# Nanobody design against AFG2 interacting ribosome maturation factor

Target, mammalian AFG2 interacting ribosome maturation factor: RRRLRWPGTRLLRGRVRKPFPRWEIRTLSPRAPLEVRQGRAPVGRDGQTASPAKEALRQCFPVVEEQQGLWQSTLRDCQPLLASLGNLAEQLQAAQSLRFEDVPALRAFPDLKERLRRKQLAAGDTVLDKLGERLAALLKVRDTVSSHVERVLQIYEQHADTISIDAVLQASAVSPSVADMLEWLQDIERHYRNSYLKRKYLLSSIQWEDLVNIQALPKAWDQISEEEHQDLVQNVLLNVSFFLEE

Starting nanobody, numbered sequentially along the chain: QVQLQESGGGLVQAGESLRLSCAASGGTSSLNVMGWFRQAPGKEREFVASILWSNGGSYAMDFVKGRFTISRDNSKNTLYLQMNSLKPEDTAVYYCAASLRILGVLRESSYDYWGQGTQVTVSS

Predicted starting complex, target first:
């Protein structure tokens, strides 16, 4: 079985002359306040807007925000579809348990049970097609984010020889460092990659021969969300808001 | 459409405390950020603090850090601003605002919905 790998982490670390220090996201906790610079610092003409890496970062985060909205909307669209599959699986299980000797009128219609089963499975296949479209939408979000994060890392790498380590690590009271933002983008890309993989695996396990598994899908789907760092993307977006307004 | 109504303003002495409330109604499930702005006489409206509606993560300007606390109660769809150690320079109309976006929330132009404002006057 082939292992999926995040290439940007290795590319970034392999191209920087000095390892990036690890930075914690200051607002990962719902109660953690952002650090704010006292007063206003003057912004030079070529200070924060002249760096190609900073400009690439400013272009990337709005894409991440848009894709997060699409991701959440797509997850919401999956919930009624998964509930419908669970209901169909219950109906199929109940139909299997029907005893012909208990309902004499059913003996007069010997193909009714099979016709009902076929109709239920056809309805199920329609729901599965819609879930496939939603899974493809999740994949598009993952791929879009990965593409933009890789682009930022490529731009940073292209200019790494001309950018001092001090400039990369420089933070202000109101703005995170380039190193912080690059690391946070890598964390976001990993988040989408892992979340998509878990959801793809769960949906790929659907077989009509295993009705118990299908009935368990809505709970298993929700558990993926409960186990994730659901606030990661939102917290990063809040932490970079001042940088983007400069 | 989201509607916002502020309350809790008034006249207080320097050093006292005041708590502002903002009740949100309408289609509030789409909101990402809520925040407070203020406008002193003769000045432009300025950002005070904001909060992520989903998790309570917050951001506040340095001039109020340690004195003002932003919070929310999702069960009541209500945003709060607790203002302690008030100074005469805190005198302003305080506005509640809400945004469908997270990026750019320090700018008033990024907010889609606004309340009518509540007056806070701090006398020396």
């Amino acid at each position: 079985r082939r292992r999926l790998r995040w290439p940007g982490t290795r590319l970034l670390r392999g191209r920087v002359r000095k390892p990036f220090p690890r930075w914690e996201i200051r607002t990962l906790s719902p109660r953690a306040p952002l650090e704010v610079r006292q007063g206003r610092a003057p912004v030079g003409r070529d200070g924060q807007t002249a760096s190609p890496a900073k400009e690439a970062l400013r272009q990337c985060f709005p894409v991440v925000e848009e894709q997060q909205g699409l991701w959440q909307s797509t997850l919401r669209d999956c919930q009624p579809l998964l509930a419908s599959l669970g209901n169909l699986a219950e109906q199929l299980q109940a139909a299997q348990s029907l005893r012909f000797e208990d309902v004499p009128a059913l003996r007069a219609f010997p193909d009714l049970k099979e016709r009902l089963r076929r109709k239920q499975l056809a309805a199920g296949d329609t729901v599965l097609d819609k879930l496939g479209e939603r899974l493809a939408a999740l994949l598009k979000v993952r791929d879009t984010v990965s593409s933009h994060v890789e682009r930022v890392l490529q731009i940073y790498e292209q200019h790494a020889d001309t950018i001092s380590i001090d400039a990369v690590l420089q933070a202000s009271a109101v703005s995170p460092s380039v190193a912080d933002m690059l690391e946070w983008l890598q964390d976001i890309e990993r988040h989408y990659r892992n979340s998509y993989l878990k959801r793809k695996y769960l949906l790929s396990s659907i077989q009509w021969e295993d009705l118990v598994n299908i009935q368990a899908l809505p709970k298993a789907w929700d558990q993926i969300s409960e186990e994730e760092h659901q606030d990661l993307v939102q917290n990063v977006l809040l932490n970079v808001s001042f940088f983007l307004e400069e | 459409q989201v509607q916002l109504q502020e309350s809790g303003g008034g006249l207080v002495q320097a050093g006292e405390s005041l708590r502002l409330s903002c009740a949100a109604s309408g289609g509030t499930s789409s909101l990402n950020v809520m925040g407070w702005f203020r406008q002193a006489p003769g000045k432009e409206r300025e950002f005070v603090a904001s909060i992520l509606w989903s998790n309570g993560g917050s951001y506040a300007m340095d001039f109020v850090k340690g004195r003002f606390t932003i919070s929310r109660d999702n069960s009541k769809n209500t945003l709060y601003l607790q203002m302690n150690s008030l100074k005469p320079e805190d005198t302003a109309v305080y506005y509640c605002a809400a945004s469908l976006r997270i990026l750019g929330v320090l700018r008033e132009s990024s907010y889609d919905y606004w309340g009518q404002g509540t007056q806070v006057t701090v006398s020396s």

Nothing here is measured: all structures and outcomes are computed predictions.

## The CDR3 tip and its CDR2 neighbours

Trial 1 makes L106R. Predicted target engagement is reduced relative to the parent, the best design so far. The binder's Leu106, in CDR3, rests against target Phe242 and Glu245, whereas the arginine variant has no reliable placement. A positive charge might seem suited to Glu245, but here it apparently does not make up for losing leucine's nonpolar contact.

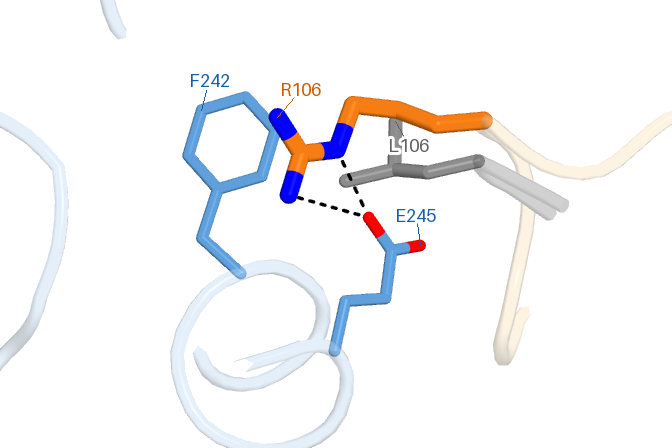
L106R beside target Phe242 and Glu245, with the old side chain gray, the new one orange and target residues blue. In every panel, a dashed line is a polar contact in that particular model; the text follows the consensus of the predictions, so the two can differ.

Trial 2 makes L103I, after which binding is predicted to be weaker. The binder's Leu103 nestles among target Phe61, Pro62, Glu65, Leu237 and Leu244, and its backbone hydrogen-bonds to Glu65. With isoleucine the docking becomes uncertain. The two residues are isomers, so this site probably selects for shape as well as hydrophobicity.

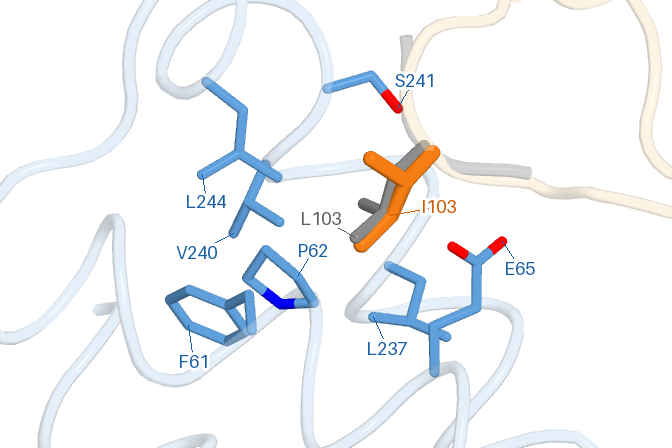
L103I among target Phe61, Pro62, Glu65, Leu237 and Leu244.

In trial 3, should S54V/G57A/L103D/R107K be made, recognition of the target is expected to deteriorate. In the parent, Ser54 hydrogen-bonds to target Gln234, Gly57 grazes target Leu238, and Arg107 forms a salt bridge with target Glu245. The variant finds no dependable binding mode. Valine lacks serine's hydroxyl, and Asp103 would bring a charge into a largely nonpolar site next to Glu65, though neither effect is isolated.

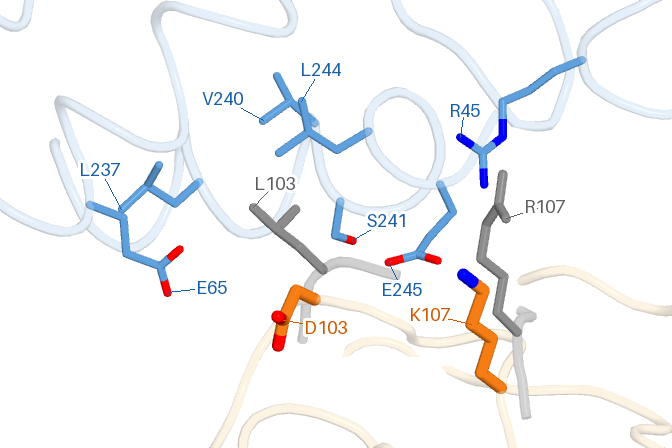
L103D and R107K with target Glu65, Leu237, Leu244 and Glu245.

Trial 4, N55Y/I102V, lowers predicted engagement. The binder's Asn55 hydrogen-bonds to target Asp231 and Asn235. Its Ile102 lies against target Gln234, Leu237 and Leu238, with backbone bonds to Glu65 and Ser241. The new complex is poorly defined. Tyrosine may be too large to reproduce the amide's bonds, and valine offers less packing surface; either could be responsible.

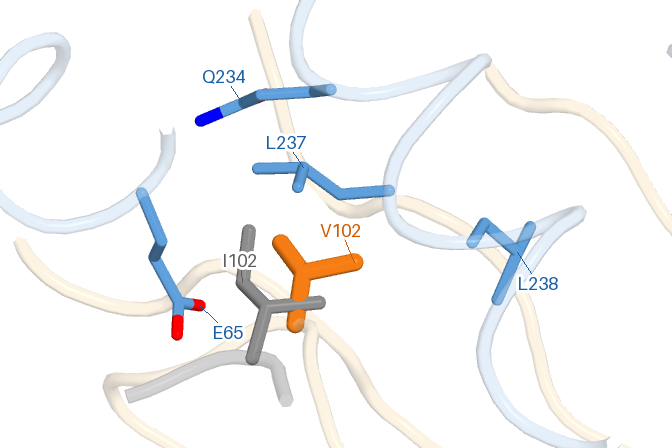
I102V near target Glu65, Gln234, Leu237 and Leu238.

Trial 5 makes L103V, and modelled binding is again weaker. No trustworthy arrangement replaces the leucine's contacts around target Phe61 and Leu237. Valine is shorter and, like isoleucine, branches next to the backbone, which suggests that the site needs leucine's more distant branch.

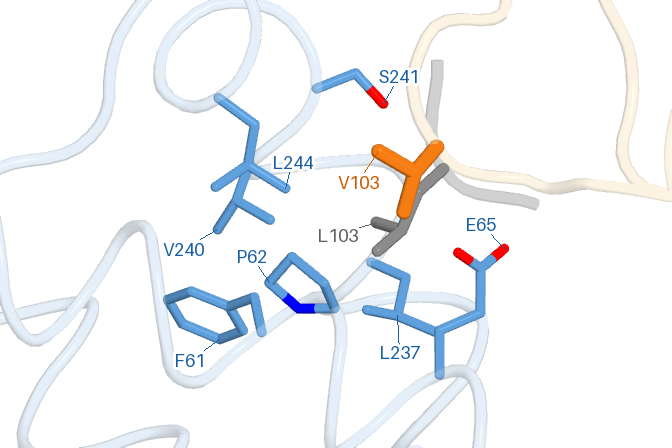
L103V among target Phe61, Pro62, Glu65, Leu237 and Leu244.

With I102V/G104L/V105I/L106G in trial 6, recognition is predicted to decline. The parent's Gly104 and Val105 only brush the target near Ser241 and Glu245, while Ile102 and Leu106 make firmer contact. The variant cannot be placed with confidence. Trimming the packing residues while enlarging those between them may distort the loop, but no single cause stands out.

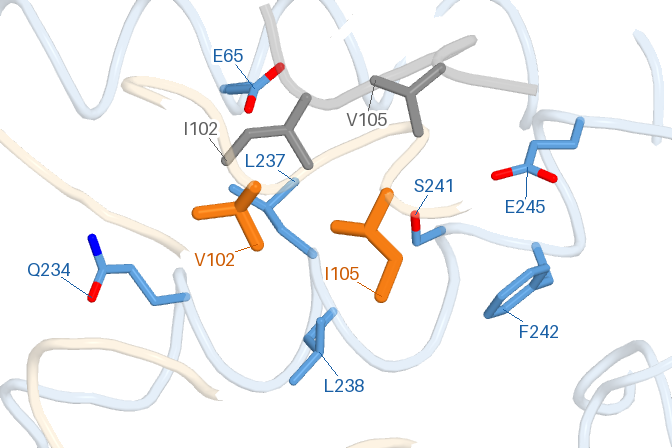
I102V and V105I with target Gln234, Leu237, Leu238, Ser241 and Glu245.

## The rim of the interface

Trial 7 makes G57V/S99G. Predicted engagement improves, and this design becomes the parent. The binder's Gly57 grazed target Leu238; Val57 lightly touches Asn235 as well. Binder position 99 has no persistent target contact as either serine or glycine. The nanobody shifts on the target, and such small contact changes explain little. Added surface in CDR2 and greater freedom at the base of CDR3 are both possible contributors.

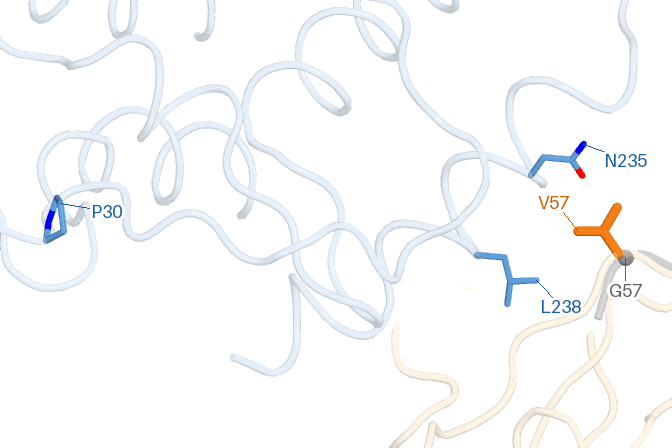
G57V beside target Asn235 and Leu238.

After V105A in trial 8, computed binding is about the same, so the parent stays. In this parent Val105 sits against target Leu238. Alanine only skims Leu238 and Ser241, and the binder repositions. The valine's packing therefore seems dispensable.

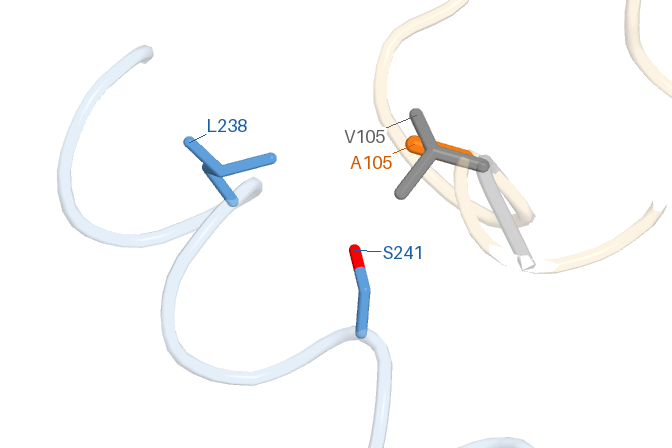
V105A near target Leu238 and Ser241, with the old binder superimposed on the new pose.

Should S109D be made, as in trial 9, recognition is expected to improve, and the substitution is carried forward. Neither serine nor aspartate at this CDR3 position holds a lasting contact with the target, although the binding orientation changes. The contacts do not explain the gain; an indirect effect on loop shape is one possibility.

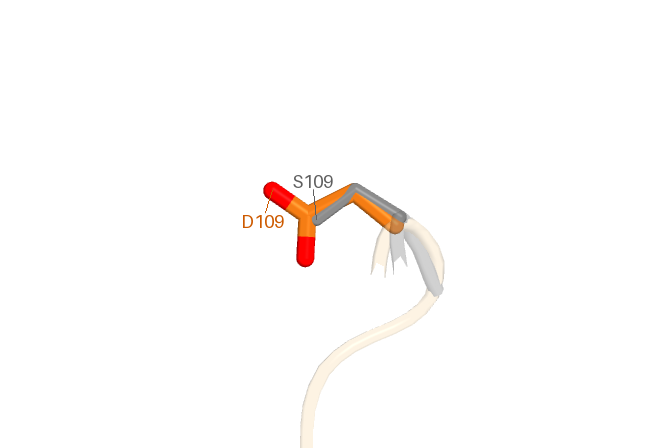
S109D, with the old binder superimposed on the new pose and no target residue close enough to draw.

## Around target Leu238 and Phe242

Trial 10 makes L52R/V57F/S58E/L103D. Predicted engagement falls sharply. The parent's Leu52 leans on target Gln234 and Leu238, Val57 and Ser58 lie at the edge of Leu238, and Leu103 fills its site by Phe61. No credible complex emerges for the variant. Charges at positions 52 and 103 would disrupt nonpolar contacts on both CDR2 and CDR3, a plausible cause that cannot be separated from the other substitutions.

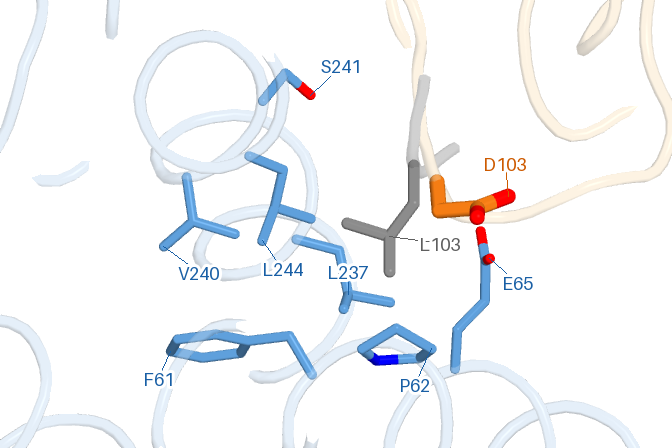
L103D among target Phe61, Pro62, Glu65 and Leu237, with the variant superimposed on the earlier design's pose.

Trial 11 makes L31V/V105A/L106K/S110G. Binding is predicted to be much stronger, and all four substitutions enter the parent. Where Leu106 lay against target Phe242 and Glu245, Lys106 keeps the Phe242 contact and hydrogen-bonds to that residue's backbone. Ala105 trades valine's packing against Leu238 for light contact with Leu238 and Ser241. Binder positions 31 and 110 make no sustained contact before or after.

The interface also rearranges. The binder's Tyr59 gains target Phe243, Arg101 gains Glu65, and Leu103 exchanges Leu244 for Val240, while Arg107 loses its packing against Glu245. Lysine is an appealing explanation, since its carbon chain can cover an aromatic ring while its amine reaches a carbonyl. However, it is never tested alone, and arginine here fared worse in the starting design, so positive charge by itself is unlikely to be the reason.

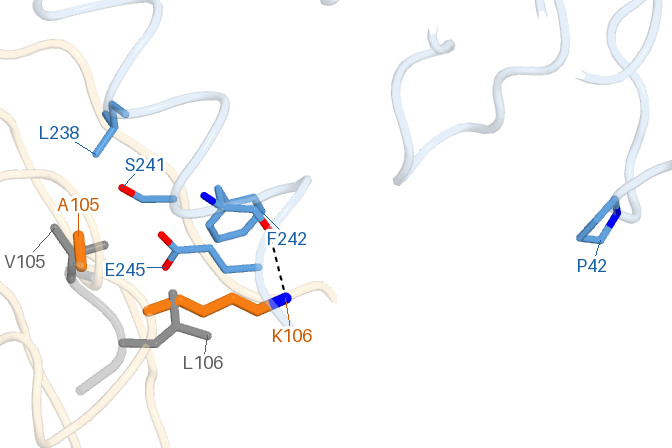
L106K and V105A with target Leu238, Ser241, Phe242 and Glu245.

With T28I/V57A in trial 12, recognition is expected to continue essentially unaltered, and the parent is kept. Binder position 28 stays out of regular contact, and Ala57 brushes target Asn235 and Leu238 just as valine does. The extra bulk of Val57 appears to matter little in this background.

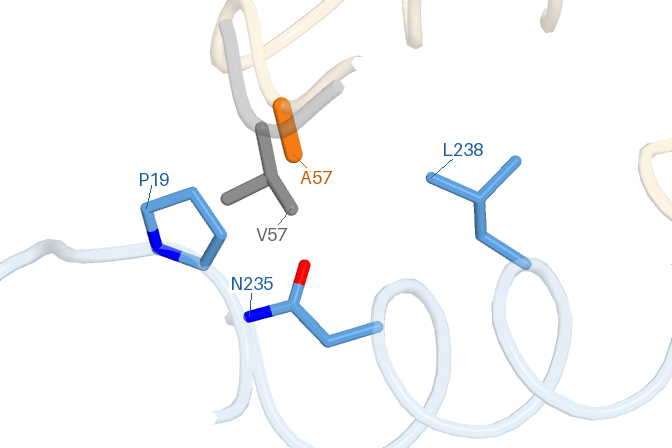
V57A beside target Asn235 and Leu238.

## Contacts with the target's acidic residues

Trial 13, N55M/R101V, greatly reduces predicted engagement. In the parent, Asn55 hydrogen-bonds to target Asp231 and Asn235, and Arg101 lies along target Glu65. The variant's position on the target is unresolved. Methionine cannot reproduce the amide's bonds, and valine lacks arginine's reach and charge, so either loss could count.

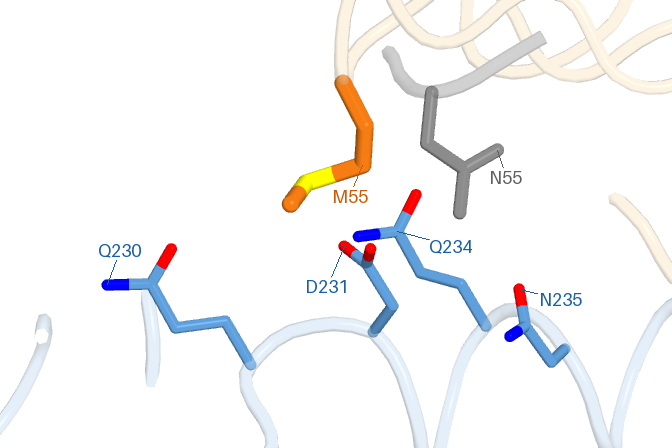
N55M near target Asp231, Gln234 and Asn235, with the variant superimposed on the earlier design's pose.

After R101A/L103Q in trial 14, modelled binding is much weaker. The parent's Arg101 and Leu103 both meet target Glu65, and the leucine also contacts Phe61, Pro62, Leu237 and Val240. The variant yields no convincing complex. Alanine probably falls short of Glu65, while glutamine would put a polar amide among nonpolar side chains. Their separate effects are unknown.

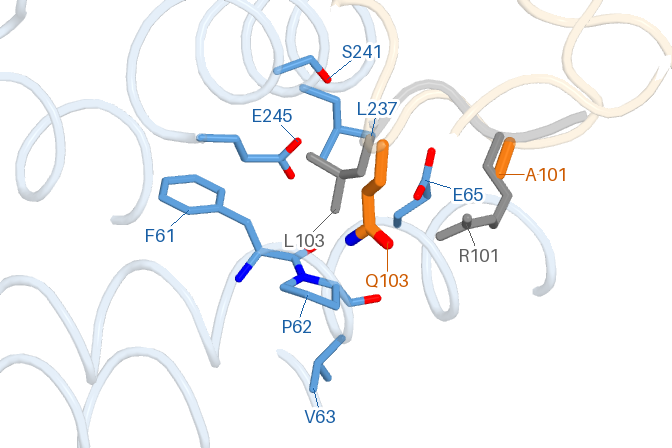
L103Q and R101A with target Phe61, Pro62, Glu65 and Leu237, with the variant superimposed on the earlier design's pose.

Should V33T/Y59S/G104D/R107K be made, as in trial 15, recognition is predicted to deteriorate markedly. The binder's Tyr59 spans target Leu238, Phe242 and Phe243 and hydrogen-bonds to Asn239; serine retains only Phe242. Gly104 makes backbone bonds to target Ser241 and Glu245, whereas Asp104 brings a like charge close to Glu245. Thr33 loses valine's faint contact with Leu238.

In the shifted complex, the binder's Ile102 loses its bond to Ser241, and Leu103 swaps Val240 for Leu244. Lys106 and Lys107 now lie against Glu245, evidently without compensating. Lost aromatic packing and charge repulsion are the likeliest causes, though neither is isolated.

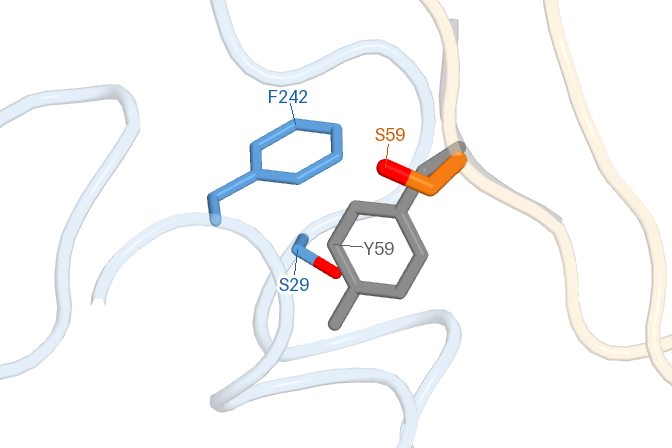
Y59S beside target Phe242, with the old binder superimposed on the new pose.

Trial 16 makes V33A/S58Y/L103I/R107Y, and predicted engagement drops steeply. The parent's Val33 and Ser58 are marginal neighbours of target Leu238, as Arg107 is of Glu245 and Glu246. The variant has no well-supported docking. L103I was already unfavourable alone and may again fit poorly by Phe61, but the new tyrosines and Ala33 could also contribute.

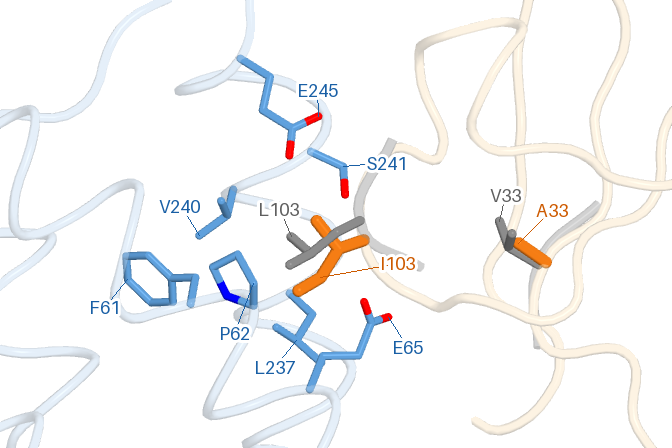
L103I and V33A with target Phe61, Pro62, Glu65 and Leu237, with the variant superimposed on the earlier design's pose.

## What the target asks of a binder

The best design comes from trial 11 and carries L31V/G57V/S99G/V105A/L106K/S109D/S110G. Its interface is confidently modelled, and it is predicted to bind far better than the start.

Final sequence: QVQLQESGGGLVQAGESLRLSCAASGGTSSVNVMGWFRQAPGKEREFVASILWSNGVSYAMDFVKGRFTISRDNSKNTLYLQMNSLKPEDTAVYYCAAGLRILGAKREDGYDYWGQGTQVTVSS

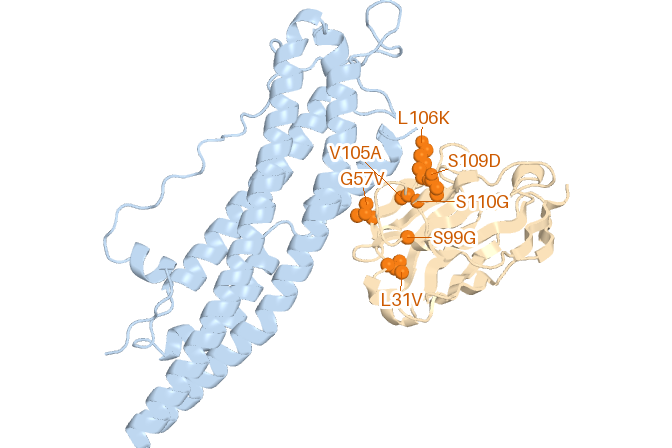
The whole final complex, with the target pale blue, the binder pale orange and side chains that differ from the start as orange spheres.

The predictions favour a binder that covers the target's C-terminal helix from Asp231 to Phe243 and reaches across to Phe61, Pro62 and Glu65. The clearest preference is leucine at binder position 103, where even isoleucine and valine fare worse alone. Beside it, Ile102 supplies nonpolar packing and backbone bonds, Gly104 bonds through its backbone to target Ser241 and Glu245, and the long, basic Arg101 meets Glu65.

In CDR2, the favoured arrangement has a nonpolar Leu52 against target Leu238, small polar Ser54 and Asn55 bonding to Asp231, Gln234 and Asn235, and an aromatic Tyr59 across Leu238, Phe242 and Phe243. Target Phe242 is also covered by the binder's Lys106 and framework residues Phe47 and Met61. These preferences rest on modelled contacts and combined substitutions, so they are less certain.

Binder positions 57 and 105 appear to accept alanine or valine, and positions away from the target can matter, as Asp109 shows. The predictions argue against replacing Leu103, putting an acid at 104 near target Glu245, stripping the ring from 59 or the amide from 55, and assuming that arginine can stand in for lysine at 106.